# Fitting a minibinder to a Streptomyces Mth938-like protein

Our target was an Mth938-like domain-containing protein from Streptomyces. Its site was a surface of helices and adjoining loops, where hydrophobic side chains lay beside charged ones.

The target sequence was: MTDAAADADADTDARTKGYADGRTDGRTGAAIGGHPDGATASGPPGAAAPESTGRRSPVISRLEWGVMEVEGLPPGKDFVLYPGGGHPWDWAAHGTRHSPGVRPGDVRELIERGATVLVLSLGMDERLRIAPPTLELLRQTGVEAHVRETRAAAALYNSLAAGGRPVGGLFHSTC

We began with this 79-residue minibinder: PSPDVRQALRYLDEREAGTATPQTLRELLALIRRIIARESDPAKVIRIKFSGVIVLRKNYEPEEIAFAIRELKRVLRSL

A model of the two together, with the target as the first chain:
């Protein structure tokens, strides 16, 4: 049995592509993660390979403090999104709290649903953490993961979804 | 299912029942590596890796391990 968990926290950013502590680029224009306003992401065919799963990640159409609207889902505050759908994020399901943060089970659910790239939000005030065992799990498996404040997370998620990536995400639209 | 998958499922039953040994866990790891090496669907590879790390390490909560065993069995049966 390999035990690579011991020294992960110092190297977490090396494995999470594009992760730079939530402050990365000048794309923080809000709802632009692809495009604003009711953009339904039935993308142009251009480069679409045949769908092996047939499931597209739903686009976030609106995001404000405490209110998130997602294509095909009722409005809510917190969401688990993945290729083919999503549902409200129940923090009790895996014992998730603002600190120590997102649990391995929350992320595993995204993977179970077919995500191969992850976007994890920290809340709009960045009070939500990612628990150390979750960070180590991401490092050990090498899955592409992006960790951002919630508005930036939603923009990145929408860009990935519009590009046809099987993206999953965890979204917390309050603190 | 392949012989590797069948044997991995048997070792996972032992892990769930609390009768796994260090030797059977090493054999389970070897089976998982072979299964991953032959799987072409990257989503399935990632699912197997995620659950496998949790099942084979000792720094996760008991509930997390239990969920990971069930998911690993589920994805292996889908192969």

At the outset, the binder's third helix laid Phe50 against a patch including target Val107, Ile111 and Leu137. Its fourth helix faced target Arg103, Pro104, Arg108 and Glu112.

Every structure and outcome here was computed, and none was measured. At each step, a script mutated the best design so far, which we'll call the incumbent.

## 1. I46L

With I46L, in helix 3, predicted affinity was far higher, and this became the incumbent. Both side chains rested on target Ile111, Thr116 and Val143, so the contacts alone didn't explain the gain. Leucine branches farther from the backbone and generally suits helices better, which may have helped as the binder shifted.

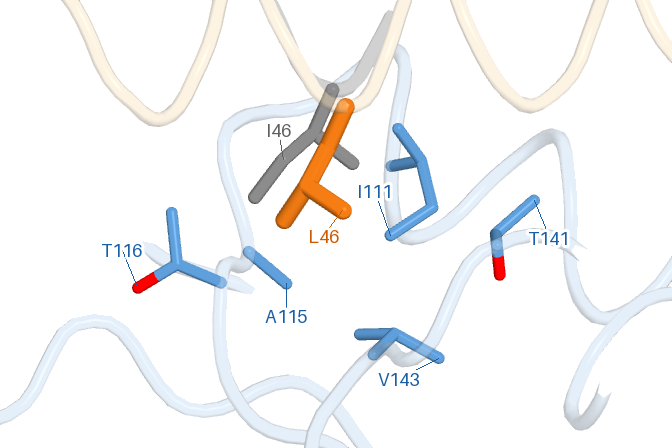
I46L is shown with the old side chain in gray, the new one in orange, and target Ile111, Ala115, Thr116, Thr141 and Val143 in blue. Dashes in these pictures mark polar contacts in a single prediction; only those that persist from model to model count as bonds in the text.

## 2. F67V

F67V, in helix 4, came out far behind in the prediction. Phenylalanine had leaned on target Arg108, whereas valine found no lasting partner, and the binder docked differently. Valine was perhaps too short to reach the arginine.

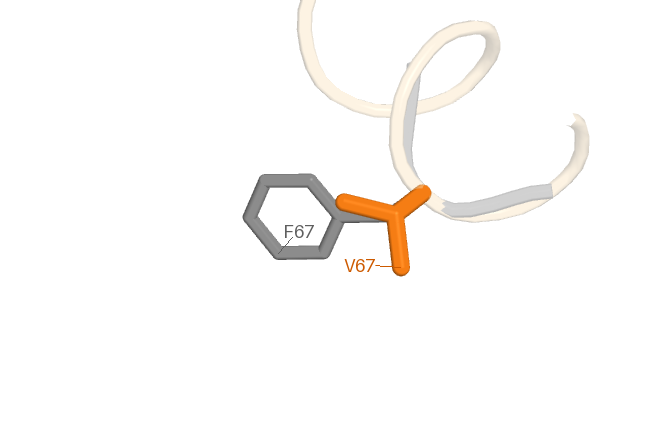
F67V is shown with the old binder superimposed on the new pose and no target residue near enough to draw.

## 3. K58I

The loop mutation K58I was predicted to diminish binding. Neither residue held a steady contact with the target, yet the pose moved. The interface offered no explanation, though an exposed loop may have preferred lysine's charge to a greasy side chain.

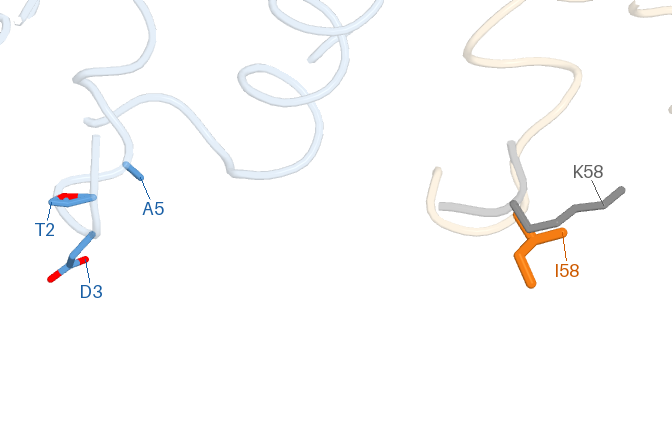
K58I appears with target Thr2, Asp3 and Ala5.

## 4. E71D

E71D shortened an acid in helix 4 and came out ahead in the prediction, joining Leu46 in the incumbent. Like the glutamate, aspartate lay against the similarly charged target Glu112, but it added a salt bridge to target Arg108. In the adjusted pose, binder Arg47 also paired with Glu112. Better charge pairing probably accounted for the gain.

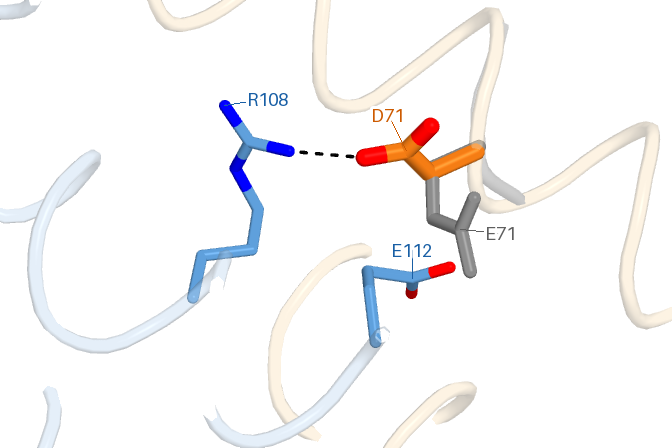
E71D appears with target Arg108 and Glu112, the old binder overlaid on the new pose.

## 5. A17R, V53I and E64F

This step combined A17R in helix 1, V53I in helix 3 and E64F in helix 4, and predicted affinity was much lower. Position 17 stayed off the interface, while Ile53 added target Thr141 to its contacts. Phe64 gave up a salt bridge to target Arg103 and spread from Pro104 onto Gly105, Arg108 and Leu137.

The binder shifted, and its Glu61 picked up Arg103. However, binder Arg47, Lys49 and Phe50 parted from target Glu112, Thr141 and Val143, respectively. This step alone couldn't assign blame to any one mutation.

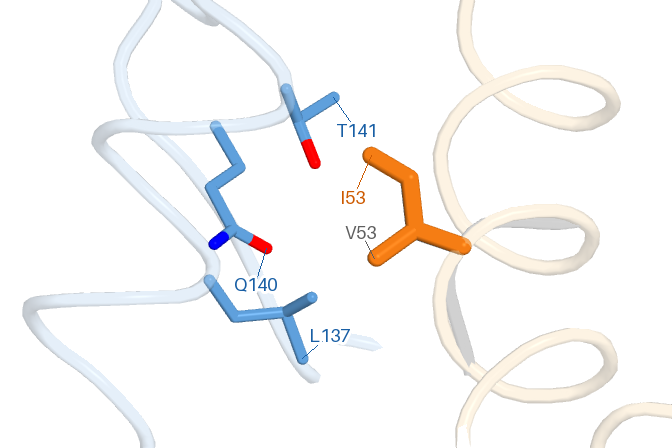
V53I appears with target Leu137, Gln140 and Thr141, the old binder overlaid on the new pose.

## 6. S51H

Predicted affinity was lower with S51H, in helix 3. Serine had only grazed target Arg108 and Glu112; histidine pressed on both and hydrogen-bonded to Glu112. Meanwhile, neighboring binder Phe50 lost target Val143, so the added bulk may have disturbed more useful packing.

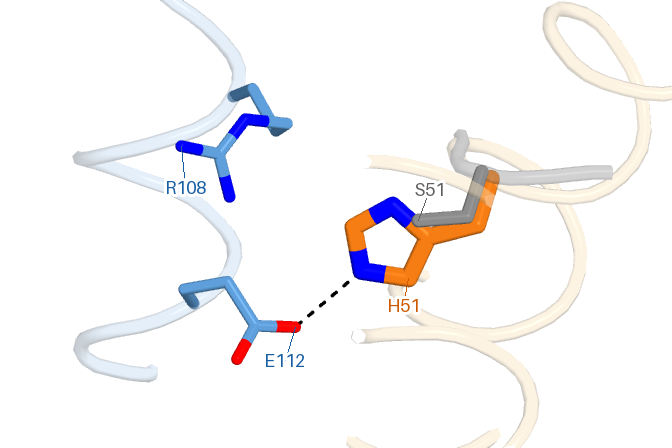
S51H is drawn with target Arg108 and Glu112.

## 7. E64F

On its own, E64F was predicted to diminish binding sharply. The ring covered target Pro104, Gly105 and Arg108 at the cost of the Arg103 salt bridge. As the pose moved, binder Val53 gained target Thr141, but binder Arg47, Lys49 and Phe50 suffered the same losses as in step 5. In this background, the ring apparently unsettled helix 3.

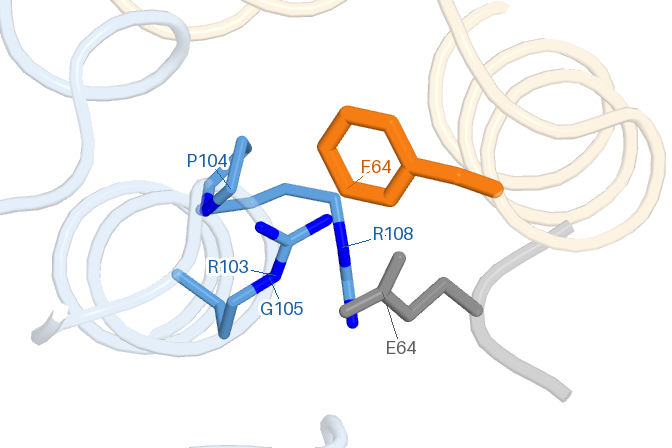
E64F is drawn with target Arg103, Pro104, Gly105 and Arg108.

## 8. V53I

V53I alone came out behind in the prediction. The larger side chain kept target Leu137 and Gln140, and binder Tyr60 gained Leu137. But the pose shifted and those same helix 3 contacts disappeared, suggesting that even one extra carbon could alter how the helix sat.

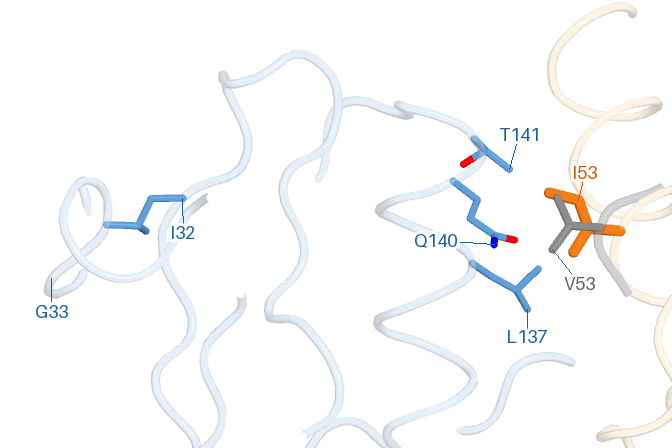
V53I is drawn with target Ile32, Gly33, Leu137, Gln140 and Thr141.

## 9. R33L

Over in helix 2, R33L gave far lower predicted affinity. Neither side chain consistently touched the target, but the binder moved and its Tyr60 lost a hydrogen bond to the backbone of target Pro133. The effect was presumably indirect.

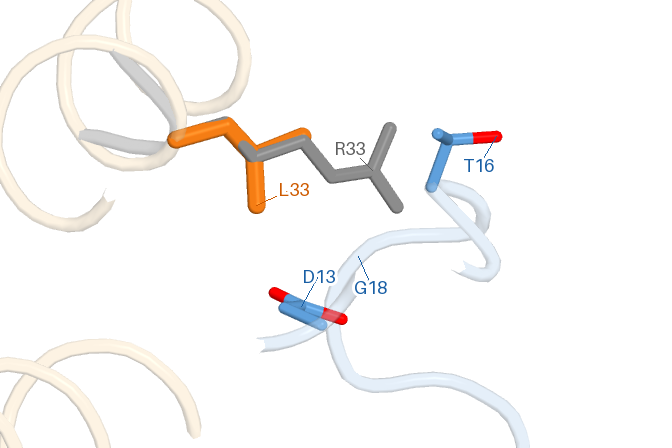
R33L appears with target Asp13, Thr16 and Gly18, the old binder overlaid on the new pose.

## 10. R57M

R57M, at the end of helix 3, was predicted to diminish binding. In the incumbent, arginine formed a salt bridge with target Glu136 and a hydrogen bond with Gln140. Methionine merely rested against Gln140, so this edge of the site seemed to reward polar chemistry.

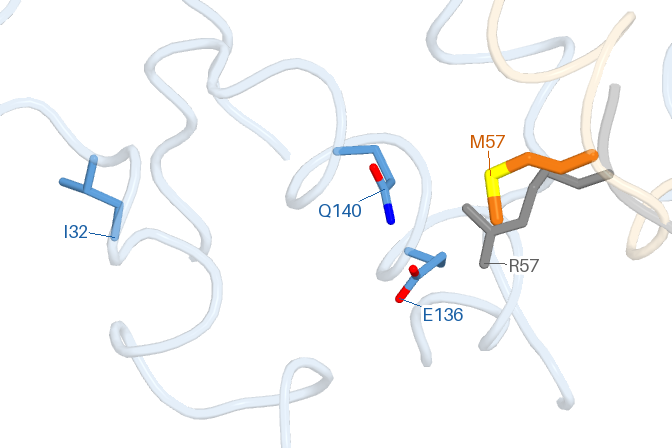
R57M is shown with target Ile32, Glu136 and Gln140.

## 11. I36N

The prediction put I36N, in helix 2, far behind. Neither residue engaged the target steadily, yet the binder shifted, breaking its Arg47 bridge to target Glu112 and its Tyr60 bond to target Pro133. A polar asparagine may have loosened the binder's own hydrophobic packing.

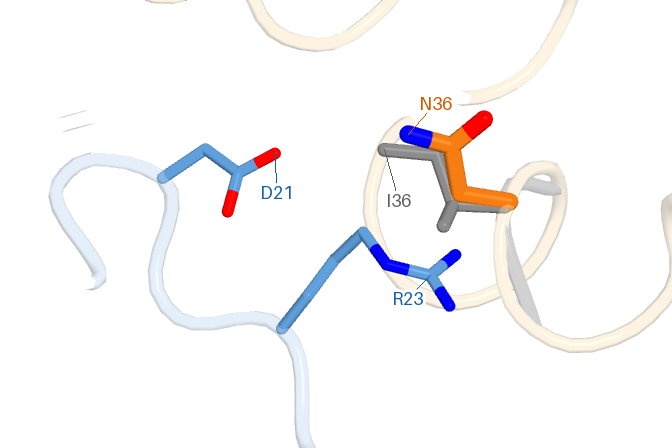
I36N appears with target Asp21 and Arg23, the old binder overlaid on the new pose.

## 12. D71P

With D71P, predicted affinity was lower. Proline only brushed target Arg108 and Glu112 in a shifted pose, and the Arg108 salt bridge was gone. Lacking a backbone amide hydrogen, it may also have distorted helix 4.

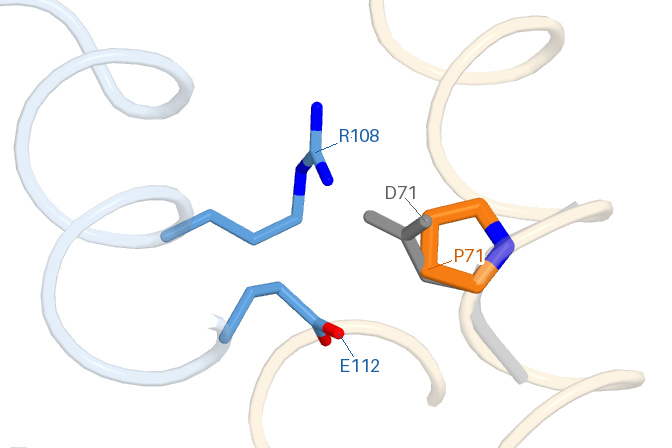
D71P appears with target Arg108 and Glu112, the old binder overlaid on the new pose.

## 13. L46M

Back in helix 3, L46M fell far behind in the prediction. Methionine kept target Ile111 and Val143 but lost Thr116 as the binder moved. Isoleucine, leucine and methionine are all hydrophobic, so leucine's advantage over both probably lay in its shape.

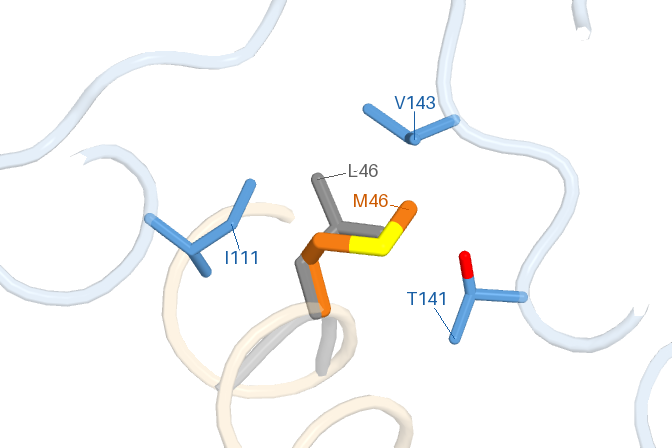
L46M appears with target Ile111, Thr141 and Val143, the old binder overlaid on the new pose.

## 14. R33I

R33I was predicted to diminish binding greatly. Arginine had no regular target partner, and the variant couldn't be placed reliably, leaving no contacts to compare. Together with R33L, this suggested that hydrophobic residues suited this part of helix 2 poorly.

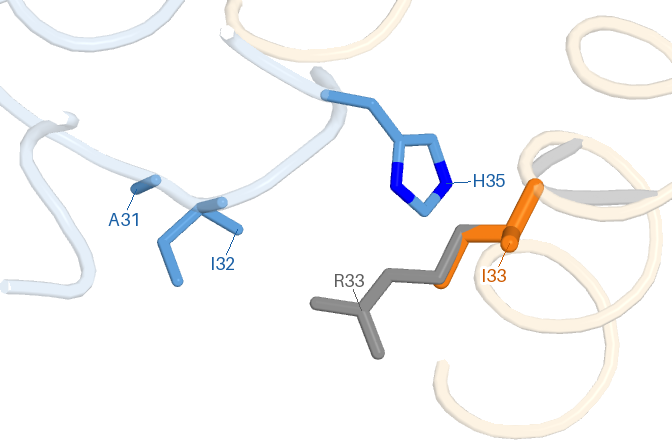
R33I is superimposed on the earlier design's pose, with target Ala31, Ile32 and His35.

## 15. K49Y

Predicted affinity was far lower for K49Y, in helix 3. Lysine had lain against target Thr141, but no dependable docking emerged with tyrosine. A bulky ring may not have fitted where a flexible chain did, though that remained a guess.

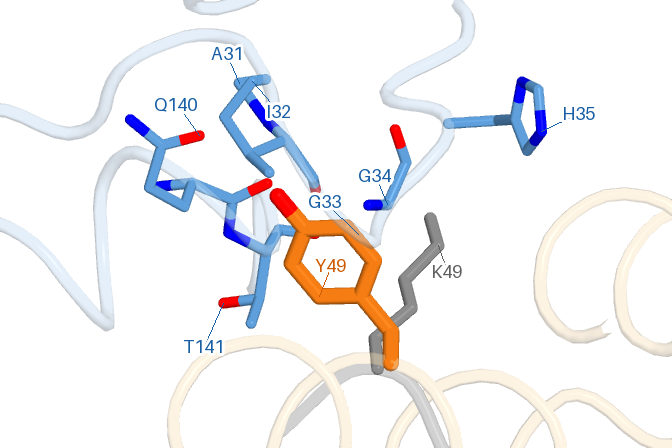
K49Y is superimposed on the earlier design's pose, with target residues including Ile32, His35, Gln140 and Thr141.

## 16. Y60F

Y60F removed a hydroxyl from the loop before helix 4 and came out far behind in the prediction. The ring still met target Pro104 and Pro133 but could no longer hydrogen-bond to the Pro133 backbone. The pose shifted, and a new bond from binder Asn59 to target Glu136 apparently failed to compensate.

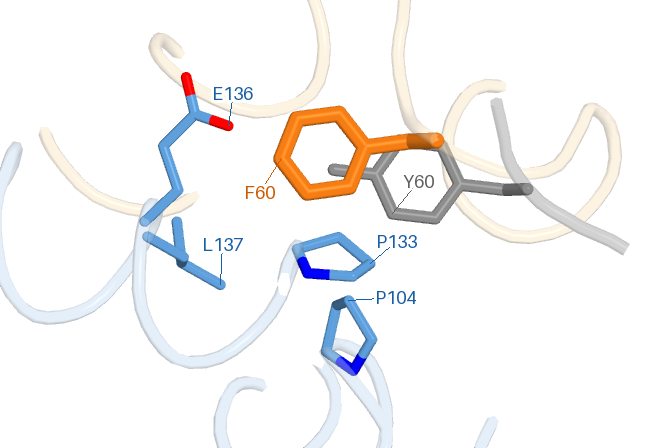
Y60F is shown with target Pro104, Pro133, Glu136 and Leu137.

## 17. V53I, E64F and F67Q

Together, V53I, E64F and F67Q were predicted to boost binding, and all three entered the incumbent. Ile53 added target Thr141, while Phe64 traded the target Arg103 bridge for packing across Pro104, Gly105, Arg108 and Leu137. Gln67 settled against target Arg108, which Phe67 had by then only skimmed. As the binder shifted, its Ala43 gained target Gly114, while its Leu46, Phe50 and Tyr60 lost target Ile111, Val143 and Pro104, respectively.

Recall that V53I and E64F had lost separately, and also together alongside A17R. A flexible, polar glutamine may have made room for Phe64 one turn away. But F67Q was never tried alone, so the credit belonged to the combination.

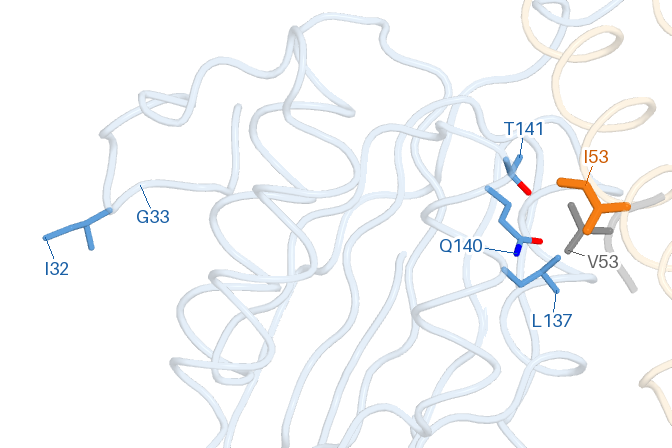
V53I is shown with target Ile32, Gly33, Leu137, Gln140 and Thr141.

## What the target wanted

The best design carried I46L, V53I, E64F, F67Q and E71D, and its predicted affinity was far higher than the starting design's.

Its sequence was: PSPDVRQALRYLDEREAGTATPQTLRELLALIRRIIARESDPAKVLRIKFSGIIVLRKNYEPEFIAQAIRDLKRVLRSL

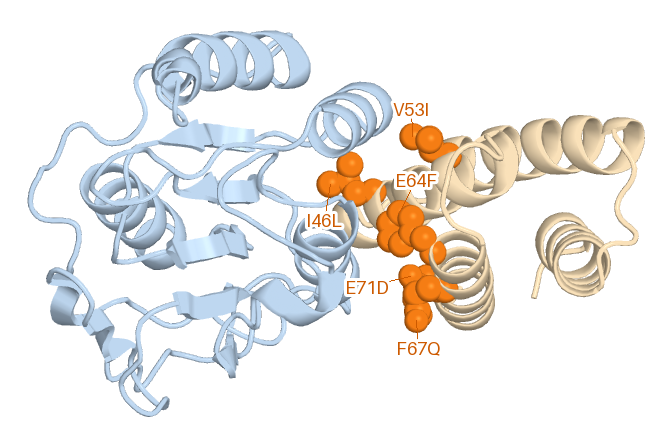
The whole final complex shows the target in pale blue, the binder in pale orange, and side chains changed from the start as orange spheres.

So what did the predictions favor? In the confidently modelled final interface, helix 3 supplied a hydrophobic face. Binder Leu46 met target Thr116 and Val143, Phe50 covered the patch around target Val107 and Ile111, and Ile53 and Ile54 met target Leu137. Leucine was clearly the best residue tried at 46, while positions 50 and 54 went untested.

Around that face, the predictions favored complementary charges: binder Asp71 paired with target Arg108, and binder Arg47 and Arg74 with target Glu112. They favored aromatic Phe64 and the larger Ile53 only in the combination containing polar Gln67.

In the backgrounds tested, they also favored keeping binder Lys49, a small Ser51, Arg57 and the Tyr60 hydroxyl. They disfavored valine at 67, proline at 71, hydrophobic replacements at 33 or 58, and asparagine at 36, even though those last three positions made no steady contact with the target.